# Refining an antibody against a Bacteroides sorting domain

The target is a Bacteroides T9SS type A sorting domain-containing protein, possibly just one domain of it: MYYYHLQSYQTFNPAKGSTAINCYIPLETVNAYIQIYNTMGGMVLKLPIGTKGQNEIYVDTYKLPNGIYIYSLVTDGRLIDTKRMIIAN

The starting binder is an antibody Fv: VH: QVQLQQSGAEVKKPGESLKISCEASGYTFTSYWIGWVRQMPGKGLEWMGIIYPGNSDTRYSPPFQGQVTITADRSITTAYLEWSSLKASDTAMYYCARTLLELDPGFYFPWGQGTLVTVSS VL: DIQMTQSPDSLAVSLGERATINCESSQTLFSSSRDLNYLAWYQQKPGQPPKLLISWGDIRLSGVPDRFSGSGSGTSFTLTISSLQAEDVAVYYCQQAFTDVITFGQGTRLEIK

Folding the sequences together gives this model.
């Protein structure tokens, strides 16, 4: 398969948080992060991705206000993808 | 608090050089793009170009390519807009602005207060 | 370059009434792979720098009054002020960020009728 398949979806798992993010990290990647922003451009979370290959990252959104957020996949200092997500706790 | 503080107003003559500054604070300077926008008296907003201080990647709007130079100094978290030879048509308000998100050259927030440049004989 | 055309160039609206400003781009601003429209709206009051109101076509920045809303997709976008207030007198600009060369609309002057 080509590269990452960045997407998010809501979960309802009290042990893991309300939102999950899927992505694929190429094996040659050194550093990878998910960066989550509020609508003011404030970074509310920066989530390191330590595993190469397929990832499912659970985001603890319990203390984040409901609403629209923007999240980005960054690998090795390069912006790979940006998408919208909705937090609804 | 994220702030962009621009240098003060300038009164110049045609043919003179000028370098105006935009000092950034309250965030990681090397992680966001800084753009420059011209507004001639009574006119709209014109995008001039943008710089990513993290690697000095610099892009210009075609009318401004070769007409101005955009640079950044990471040691003092400052971006610059420079003319080697001003023209009367360079009379305008000049804004710097930071991009909303890291690495994304897209939308602008916040903006500097502006630097008025007046070029007249 | 992507040409951005606003309409009208100016309008006058009574206090408490709806104001509608349109922005049309010469090319699509919608990325189907990212599901995002690369369009923003700015407000500029006299003597002030522009202020970002709406990002990605319809996302209002925190602190912007909820009477402001953005809608549209692709090549046609609308900024709506649902109930005009005196402090909303300004020039409004749309801006695309779809390509490496950023462009603004020519601006729309909003006044109290």
């Amino acid at each position: 398969m080509y590269y990452y398949h960045l997407q998010s979806y809501q979960t309802f798992n009290p042990a893991k948080g309300s939102t999950a993010i899927n992505c694929y990290i190429p094996l040659e990647t050194v550093n990878a992060y998910i960066q989550i922003y509020n609508t003011m451009g404030g970074m509310v979370l920066k989530l390191p991705i330590g595993t190469k290959g397929q990832n499912e990252i659970y985001v603890d959104t319990y203390k984040l206000p409901n609403g629209i957020y923007i999240y980005s996949l960054v690998t090795d200092g390069r912006l790979i993808d940006t998408k919208r997500m909705i937090i609804a706790n | 608090q994220v702030q962009l503080q621009q240098s003060g107003a300038e009164v110049k003559k045609p043919g003179e050089s000028l370098k105006i500054s935009c000092e950034a604070s309250g965030y990681t300077f090397t992680s966001y793009w800084i753009g420059w926008v011209r507004q001639m008296p009574g006119k709209g907003l014109e995008w001039m170009g943008i710089i990513y201080p993290g690697n000095s990647d610099t892009r210009y709007s075609p009318p401004f390519q070769g007409q101005v130079t955009i640079t950044a100094d990471r040691s003092i978290t400052t971006a610059y807009l420079e003319w080697s030879s001003l023209k009367a048509s360079d009379t305008a308000m000049y804004y710097c602005a930071r991009t909303l998100l890291e690495l994304d050259p897209g939308f602008y927030f916040p903006w500097g207060q502006g630097t008025l440049v007046t070029v007249s004989s | 370059d992507i040409q951005m055309t606003q309409s009208p160039d100016s309008l006058a609206v009574s206090l408490g009434e709806r104001a509608t400003i349109n922005c049309e781009s010469s090319q699509t601003l919608f990325s189907s792979s990212r599901d995002l429209n690369y369009l923003a709206w700015y407000q500029q009051k006299p003597g002030q720098p522009p202020k970002l109101l709406i990002s990605w076509g319809d996302i209002r920045l925190s602190g912007v009054p909820d009477r402001f809303s953005g809608s549209g997709s692709g090549t046609s976008f609308t900024l709506t002020i649902s109930s005009l207030q005196a402090e909303d007198v300004a020039v409004y600009y749309c801006q695309q960020a779809f390509t490496d060369v950023i462009t603004f609309g020519q601006g729309t002057r909003l006044e109290i009728k």

The site combines strand residues, including Tyr37, Ile70, Leu79 and Asp81 through Arg84, with a loop carrying Thr39, Met40 and Gly41. Antibody residues are prefixed H: (heavy) or L: (light) and numbered sequentially along each chain; target residues have no prefix. Each trial was compared with the parent, the best design up to that point. All structures and binding effects here are computational predictions, not measurements.

## Trial 1: H:Glu102 to Pro, L:Phe98 to Val

H:Glu102, in CDR-H3, hydrogen-bonded to Gln35 and Tyr37 and lay against Met43. L:Phe98, in CDR-L3, had no stable contact. The modelled interface improved, and this became the parent.

Proline rested on Tyr37, while valine stayed clear of the target. H:Leu100 reached Met40, and L:Ser33 and L:Trp56 gained backbone hydrogen bonds to Lys83 and Arg84, respectively. Proline may have stiffened the loop helpfully, though either replacement could be responsible.

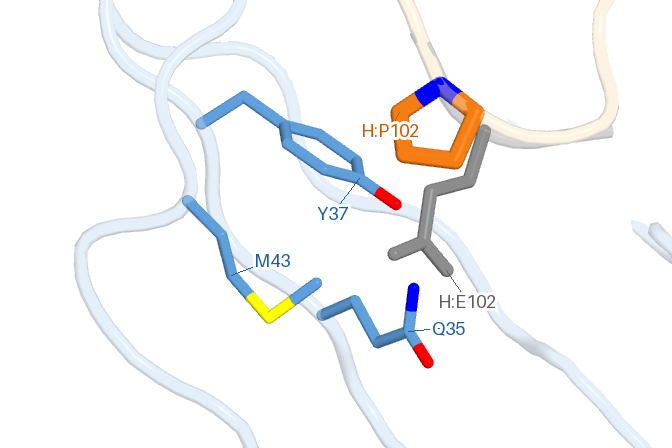
H:Glu102 to Pro, with the old side chain gray, the new one orange, and target residues Gln35, Tyr37 and Met43 blue. Only one of the repeated predictions is pictured each time, with dashes for its possible hydrogen bonds; the description keeps to bonds found in a majority of the models.

## Trial 2: H:Tyr32 to Phe, L:Arg34 to Tyr

H:Tyr32, in CDR-H1, grazed Gly41. L:Arg34, in CDR-L1, formed a salt bridge with Asp81 and bonded to Ile80's backbone. The modelled interface deteriorated sharply. No reliable binding arrangement emerged, leaving the cause unresolved.

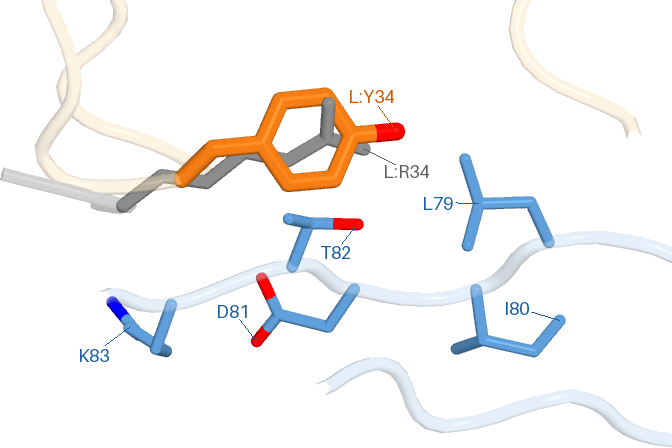
L:Arg34 to Tyr, beside Ile80, Asp81 and Lys83.

## Trial 3: H:Phe109 to Trp, L:Leu36 to Gln

H:Phe109, in CDR-H3, leaned on Met40, and L:Leu36, in CDR-L1, on Thr82 and Arg84. Together the replacements caused a large deterioration in the modelled interface, and the antibody's position became uncertain. Tryptophan may be too bulky here, or glutamine a poor substitute for leucine's branched hydrocarbon.

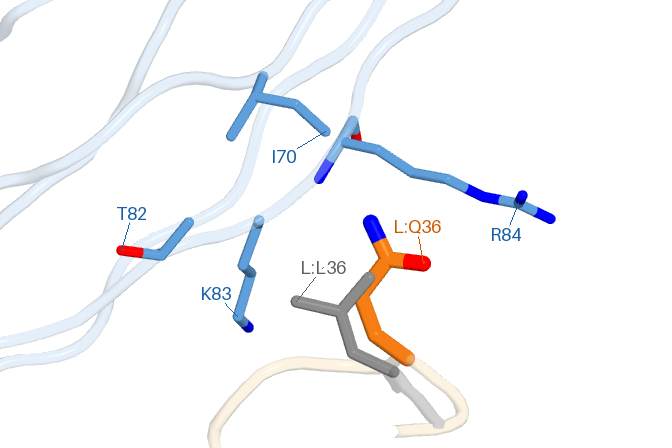
L:Leu36 to Gln, near Ile70, Thr82 and Arg84.

## Trial 4: H:Phe109 to Leu, L:Asp35 to Asn

H:Phe109 touched Met40, while L:Asp35, in CDR-L1, only brushed Arg84. The modelled interface deteriorated.

Leucine still met Met40, asparagine made no lasting contact, and L:Trp56 lost its bond to Arg84. An aromatic face may suit methionine better, or the negative charge may have helped beside Lys83 and Arg84.

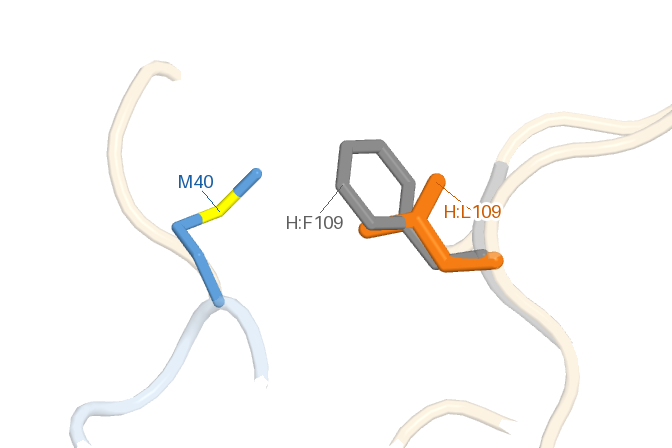
H:Phe109 to Leu, next to Met40.

## Trial 5: H:Leu100 to Met, L:Ser33 to Gly

H:Leu100, in CDR-H3, covered Met40 and Gly41. L:Ser33, in CDR-L1, bonded to Lys83 through its backbone. Here the modelled interface deteriorated badly.

Glycine kept that bond, but methionine only skimmed Thr39, Met40 and Gly41, and L:Trp56's bond to Arg84 disappeared. Leucine's compact shape probably fits this loop better, although glycine's flexibility could also have hurt.

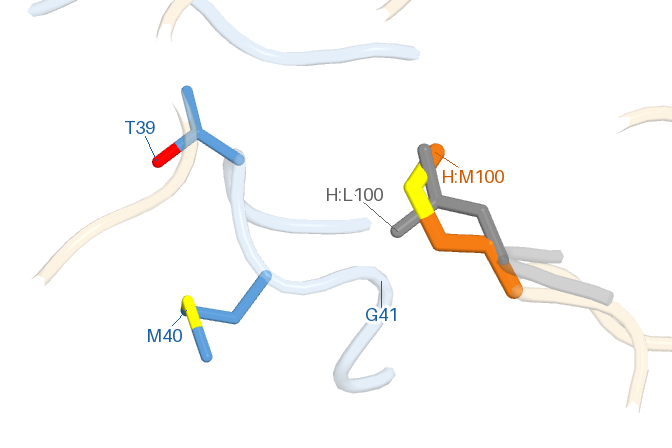
H:Leu100 to Met, alongside Thr39, Met40 and Gly41.

## Trial 6: L:Leu36 to Val, L:Ser62 to Pro

L:Leu36 lay against Thr82 and Arg84. L:Ser62, in CDR-L2, touched Met40 and made a backbone hydrogen bond to Thr39. The modelled interface deteriorated severely, with no trustworthy docking. Valine has less reach and proline lacks a backbone NH, so either could have disrupted a contact.

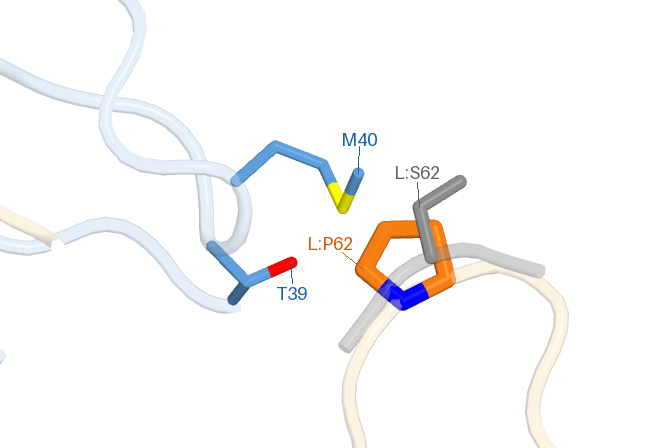
L:Ser62 to Pro, by Thr39 and Met40.

## Trial 7: H:Leu100 to Asp, L:Asp35 to Glu

H:Leu100 sat on Met40 and Gly41, and L:Asp35 was just within reach of Arg84. A steep deterioration of the modelled interface followed, and the complex could not be placed reliably. Burying a charge against methionine is a plausible cause, though the longer glutamate was not tested separately.

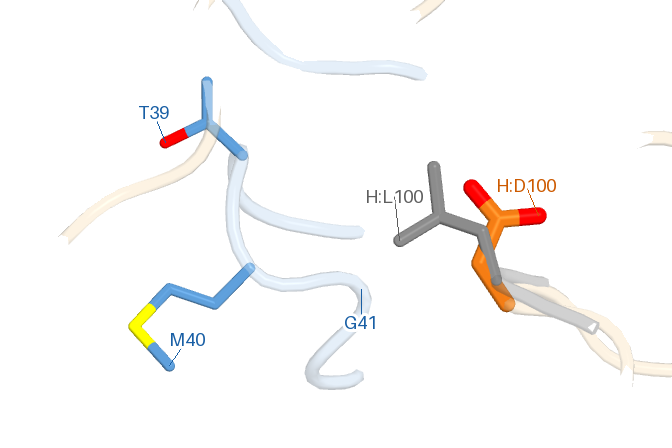
H:Leu100 to Asp, facing Thr39, Met40 and Gly41.

## Trial 8: H:Leu101 to Gly, L:Leu36 to Phe

H:Leu101, in CDR-H3, contacted Tyr37, while L:Leu36 contacted Thr82 and Arg84. The modelled interface deteriorated greatly.

Glycine hardly reached Tyr37. Phenylalanine added contacts with Ile70 and Lys83, but L:Trp56 lost Ile70 and its bond to Arg84, suggesting that the new ring displaced it. H:Tyr32 gained a bond to Gly41 and H:Pro102 reached Gln35, evidently without compensating.

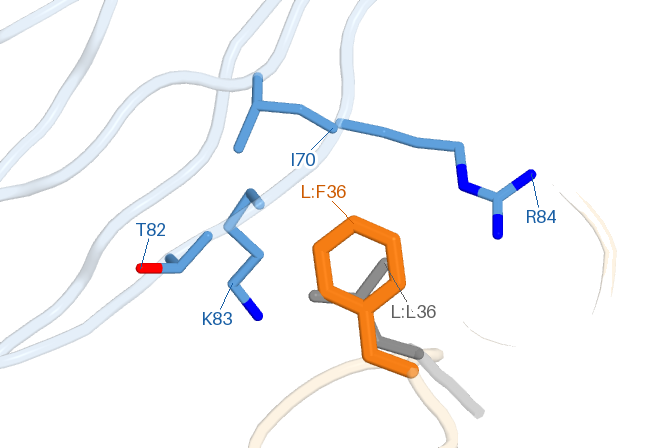
L:Leu36 to Phe, among Ile70, Thr82, Lys83 and Arg84.

## Trial 9: L:Leu36 to Ala, L:Leu61 to Asp

L:Leu36 rested on Thr82 and Arg84, and L:Leu61, in CDR-L2, on Met40. The modelled interface deteriorated heavily and had no dependable geometry. Both replacements remove hydrophobic surface, and aspartate probably makes a poor neighbour for Met40.

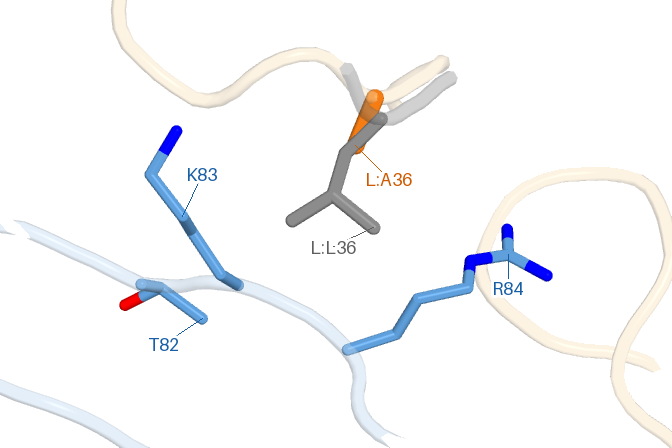
L:Leu36 to Ala, overlaid on the parent's pose near Thr82, Lys83 and Arg84.

## Trial 10: H:Leu101 to Gly, H:Phe109 to Trp

These CDR-H3 residues touched Tyr37 and Met40, respectively. Replacing both made the modelled interface deteriorate drastically, leaving the binding mode unclear. Each replacement had already appeared in an unfavorable pair, casting suspicion on both without isolating either.

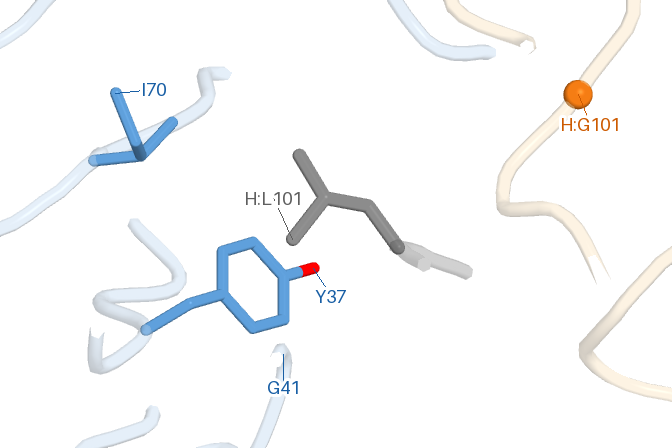
H:Leu101 to Gly, superimposed on the parent's pose with Tyr37, Gly41 and Ile70.

## Trial 11: L:Leu36 to Met, L:Ser62 to Lys

L:Leu36 met Thr82 and Arg84, while L:Ser62 bonded to Thr39 and touched Met40. The modelled interface deteriorated by a wide margin.

Methionine contacted Thr82 and Lys83 but not Arg84, and L:Trp56 again lost Ile70. Lysine kept Met40 but dropped the Thr39 bond. The longer side chains may have shifted the light chain's seating.

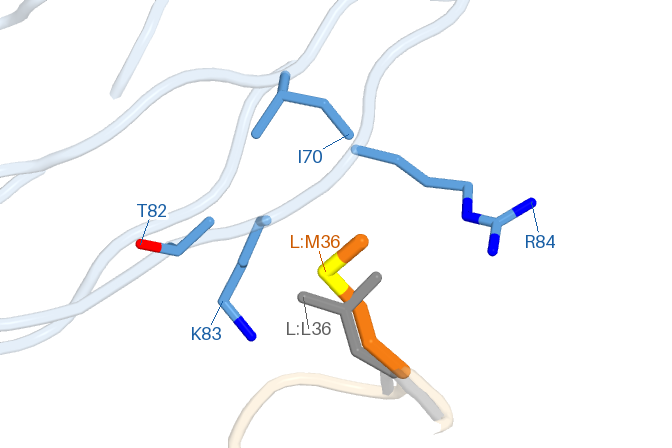
L:Leu36 to Met, with Ile70, Thr82, Lys83 and Arg84.

## Trial 12: H:Pro102 to Thr, L:Leu61 to Asn

H:Pro102 lay on Tyr37 and L:Leu61 on Met40. Deterioration of the modelled interface was severe, and no convincing complex formed. Threonine may have loosened CDR-H3, or asparagine may have been too polar for Met40.

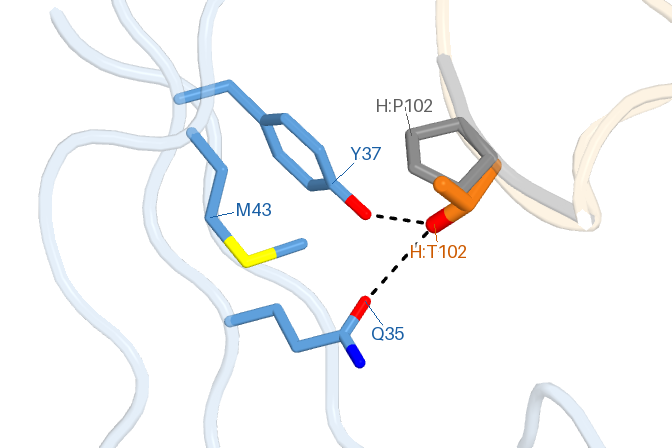
H:Pro102 to Thr, near Gln35, Tyr37 and Met43.

## Trial 13: H:Tyr32 to Arg, L:Val101 to Pro

H:Tyr32 made only glancing contact with Gly41, and L:Val101, in CDR-L3, had no consistent partner. The modelled interface improved, giving a new parent.

Arginine hydrogen-bonded to Gly41's backbone, a natural role for a long, flexible donor. Proline made no stable contact, so any contribution was probably indirect. L:Trp56 lost its bond to Arg84 here too, suggesting that this bond is dispensable.

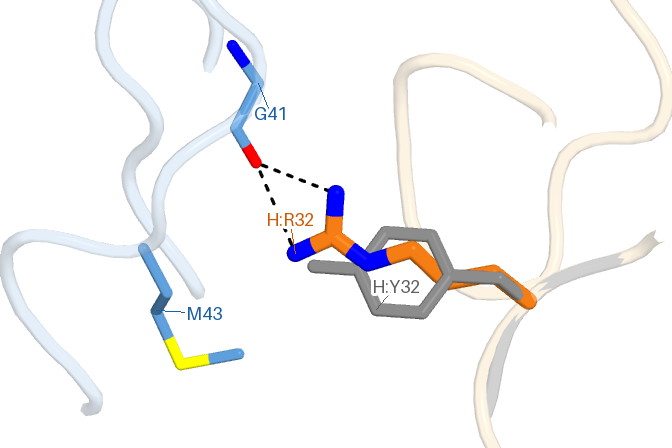
H:Tyr32 to Arg, beside Gly41 and Met43.

## Trial 14: H:Tyr108 to Phe, L:Arg34 to Ser

H:Tyr108, in CDR-H3, had no persistent target contact, whereas L:Arg34 formed a salt bridge with Asp81. With this pair the modelled interface improved, and both replacements were carried forward.

Phenylalanine stayed off the target and serine merely brushed it. However, L:Ser33 now hydrogen-bonded to Asp81, L:Asp35 formed a salt bridge with Lys83, and L:Leu36 also reached Lys83. Removing the large cation may have let CDR-L1 settle against this strand, though phenylalanine could have helped indirectly.

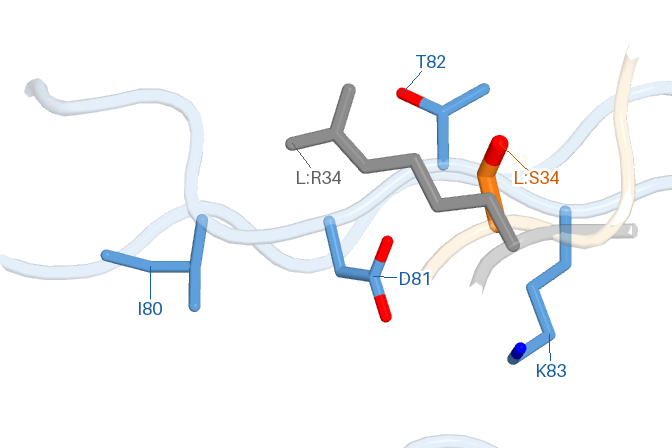
L:Arg34 to Ser, along Asp81, Thr82 and Lys83.

## Trial 15: H:Asp104 to Ile, L:Leu61 to His

H:Asp104, in CDR-H3, touched Leu79, and L:Leu61 touched Met40. The modelled interface deteriorated steeply.

Both contacts survived, and histidine added a bond to Thr39's backbone. But H:Leu100 lost Met40, and L:Ser33 lost Asp81. As with aspartate and asparagine at L:61, a more polar residue may have disturbed the hydrophobic cluster around Met40.

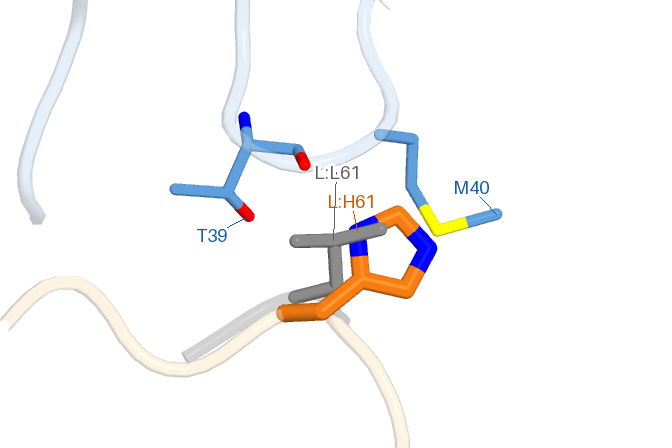
L:Leu61 to His, against Thr39 and Met40.

## Trial 16: H:Leu101 to Phe, H:Leu103 to Phe

In CDR-H3, H:Leu101 contacted Tyr37, and H:Leu103 contacted Val74 and Leu79. The result was a major deterioration of the modelled interface.

H:Phe101 added Gly41 and Ile70, while H:Phe103 exchanged Val74 for Tyr37 and Thr82. H:Asp104 lost Leu79, and L:Ser33 lost Asp81. The rings reached more of the target but probably pushed their neighbours out of place.

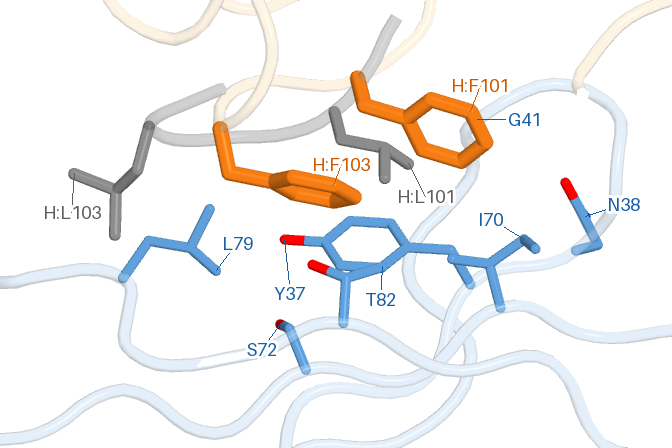
H:Leu101 to Phe and H:Leu103 to Phe, around Tyr37, Ile70, Leu79 and Thr82.

## Trial 17: L:Ser33 to Arg, L:Leu36 to Ser

L:Ser33 hydrogen-bonded to Asp81 and Lys83, while L:Leu36 spanned Thr82, Lys83 and Arg84. The modelled interface deteriorated.

Arginine formed a salt bridge with Asp81 and bonded to Ile80's backbone, but serine only grazed Arg84. L:Asp35 lost its salt bridge, and L:Trp56 left Ile70 while regaining its Arg84 bond. The new polar contacts apparently could not offset these losses.

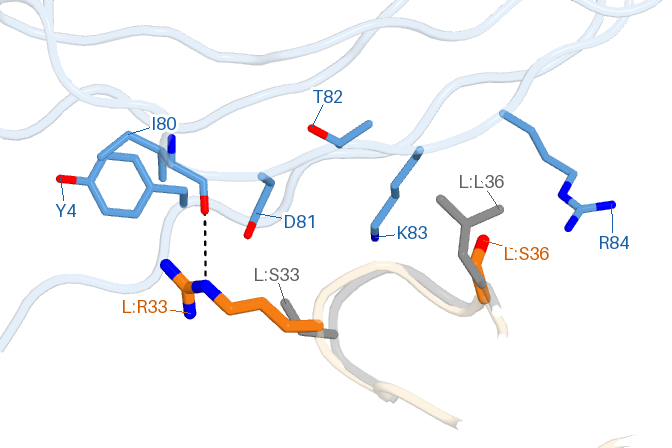
L:Ser33 to Arg and L:Leu36 to Ser, along the stretch from Ile80 to Arg84.

## Trial 18: H:Leu101 to Gly, L:Leu36 to Ala

H:Leu101 rested on Tyr37, and L:Leu36 on Thr82, Lys83 and Arg84. The modelled interface deteriorated sharply, with no credible placement of the antibody. Trimming both leucines probably removed too much packing surface.

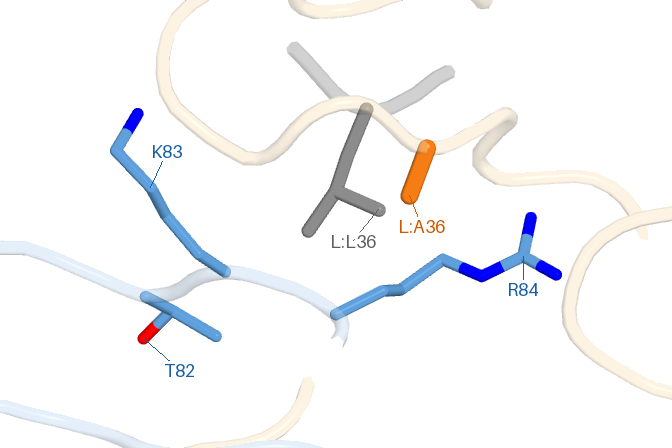
L:Leu36 to Ala, near Thr82, Lys83 and Arg84.

## What the predictions favor

The best design came from trial 14, with a confidently modelled interface greatly improved over the start: VH: QVQLQQSGAEVKKPGESLKISCEASGYTFTSRWIGWVRQMPGKGLEWMGIIYPGNSDTRYSPPFQGQVTITADRSITTAYLEWSSLKASDTAMYYCARTLLPLDPGFFFPWGQGTLVTVSS VL: DIQMTQSPDSLAVSLGERATINCESSQTLFSSSSDLNYLAWYQQKPGQPPKLLISWGDIRLSGVPDRFSGSGSGTSFTLTISSLQAEDVAVYYCQQAVTDPITFGQGTRLEIK

It carries H:Tyr32 to Arg, H:Glu102 to Pro, H:Tyr108 to Phe, L:Arg34 to Ser, L:Phe98 to Val and L:Val101 to Pro.

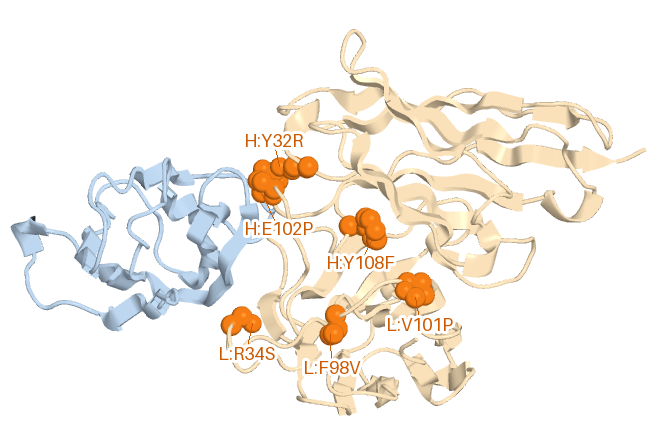
The final complex, with the target pale blue, the binder pale orange, and side chains that differ from the start as orange spheres.

Because replacements came in pairs, individual preferences remain inferences. The predictions favor hydrophobic side chains of closely matched size: H:Leu100, H:Phe109 and L:Leu61 around Met40, H:Leu101 and H:Pro102 on Tyr37, H:Leu103 on Val74 and Leu79, and L:Leu36 across Thr82 to Arg84. L:Trp56 on Ile70, L:Ile59 on Thr39, Ile68 and Arg84, and the L:Asp58 salt bridge to Arg84 also carry the interface, though none was varied.

Around that core, they favor a long hydrogen-bond donor at H:32 for Gly41, serines at L:33 and L:34 near Asp81, aspartate at L:35 for Lys83, and serine at L:62, whose backbone bonds to Thr39. They argue against polar or charged replacements in the Met40 cluster, against shrinking or enlarging the contacting leucines, and against adding a contact at the cost of its neighbours' fit.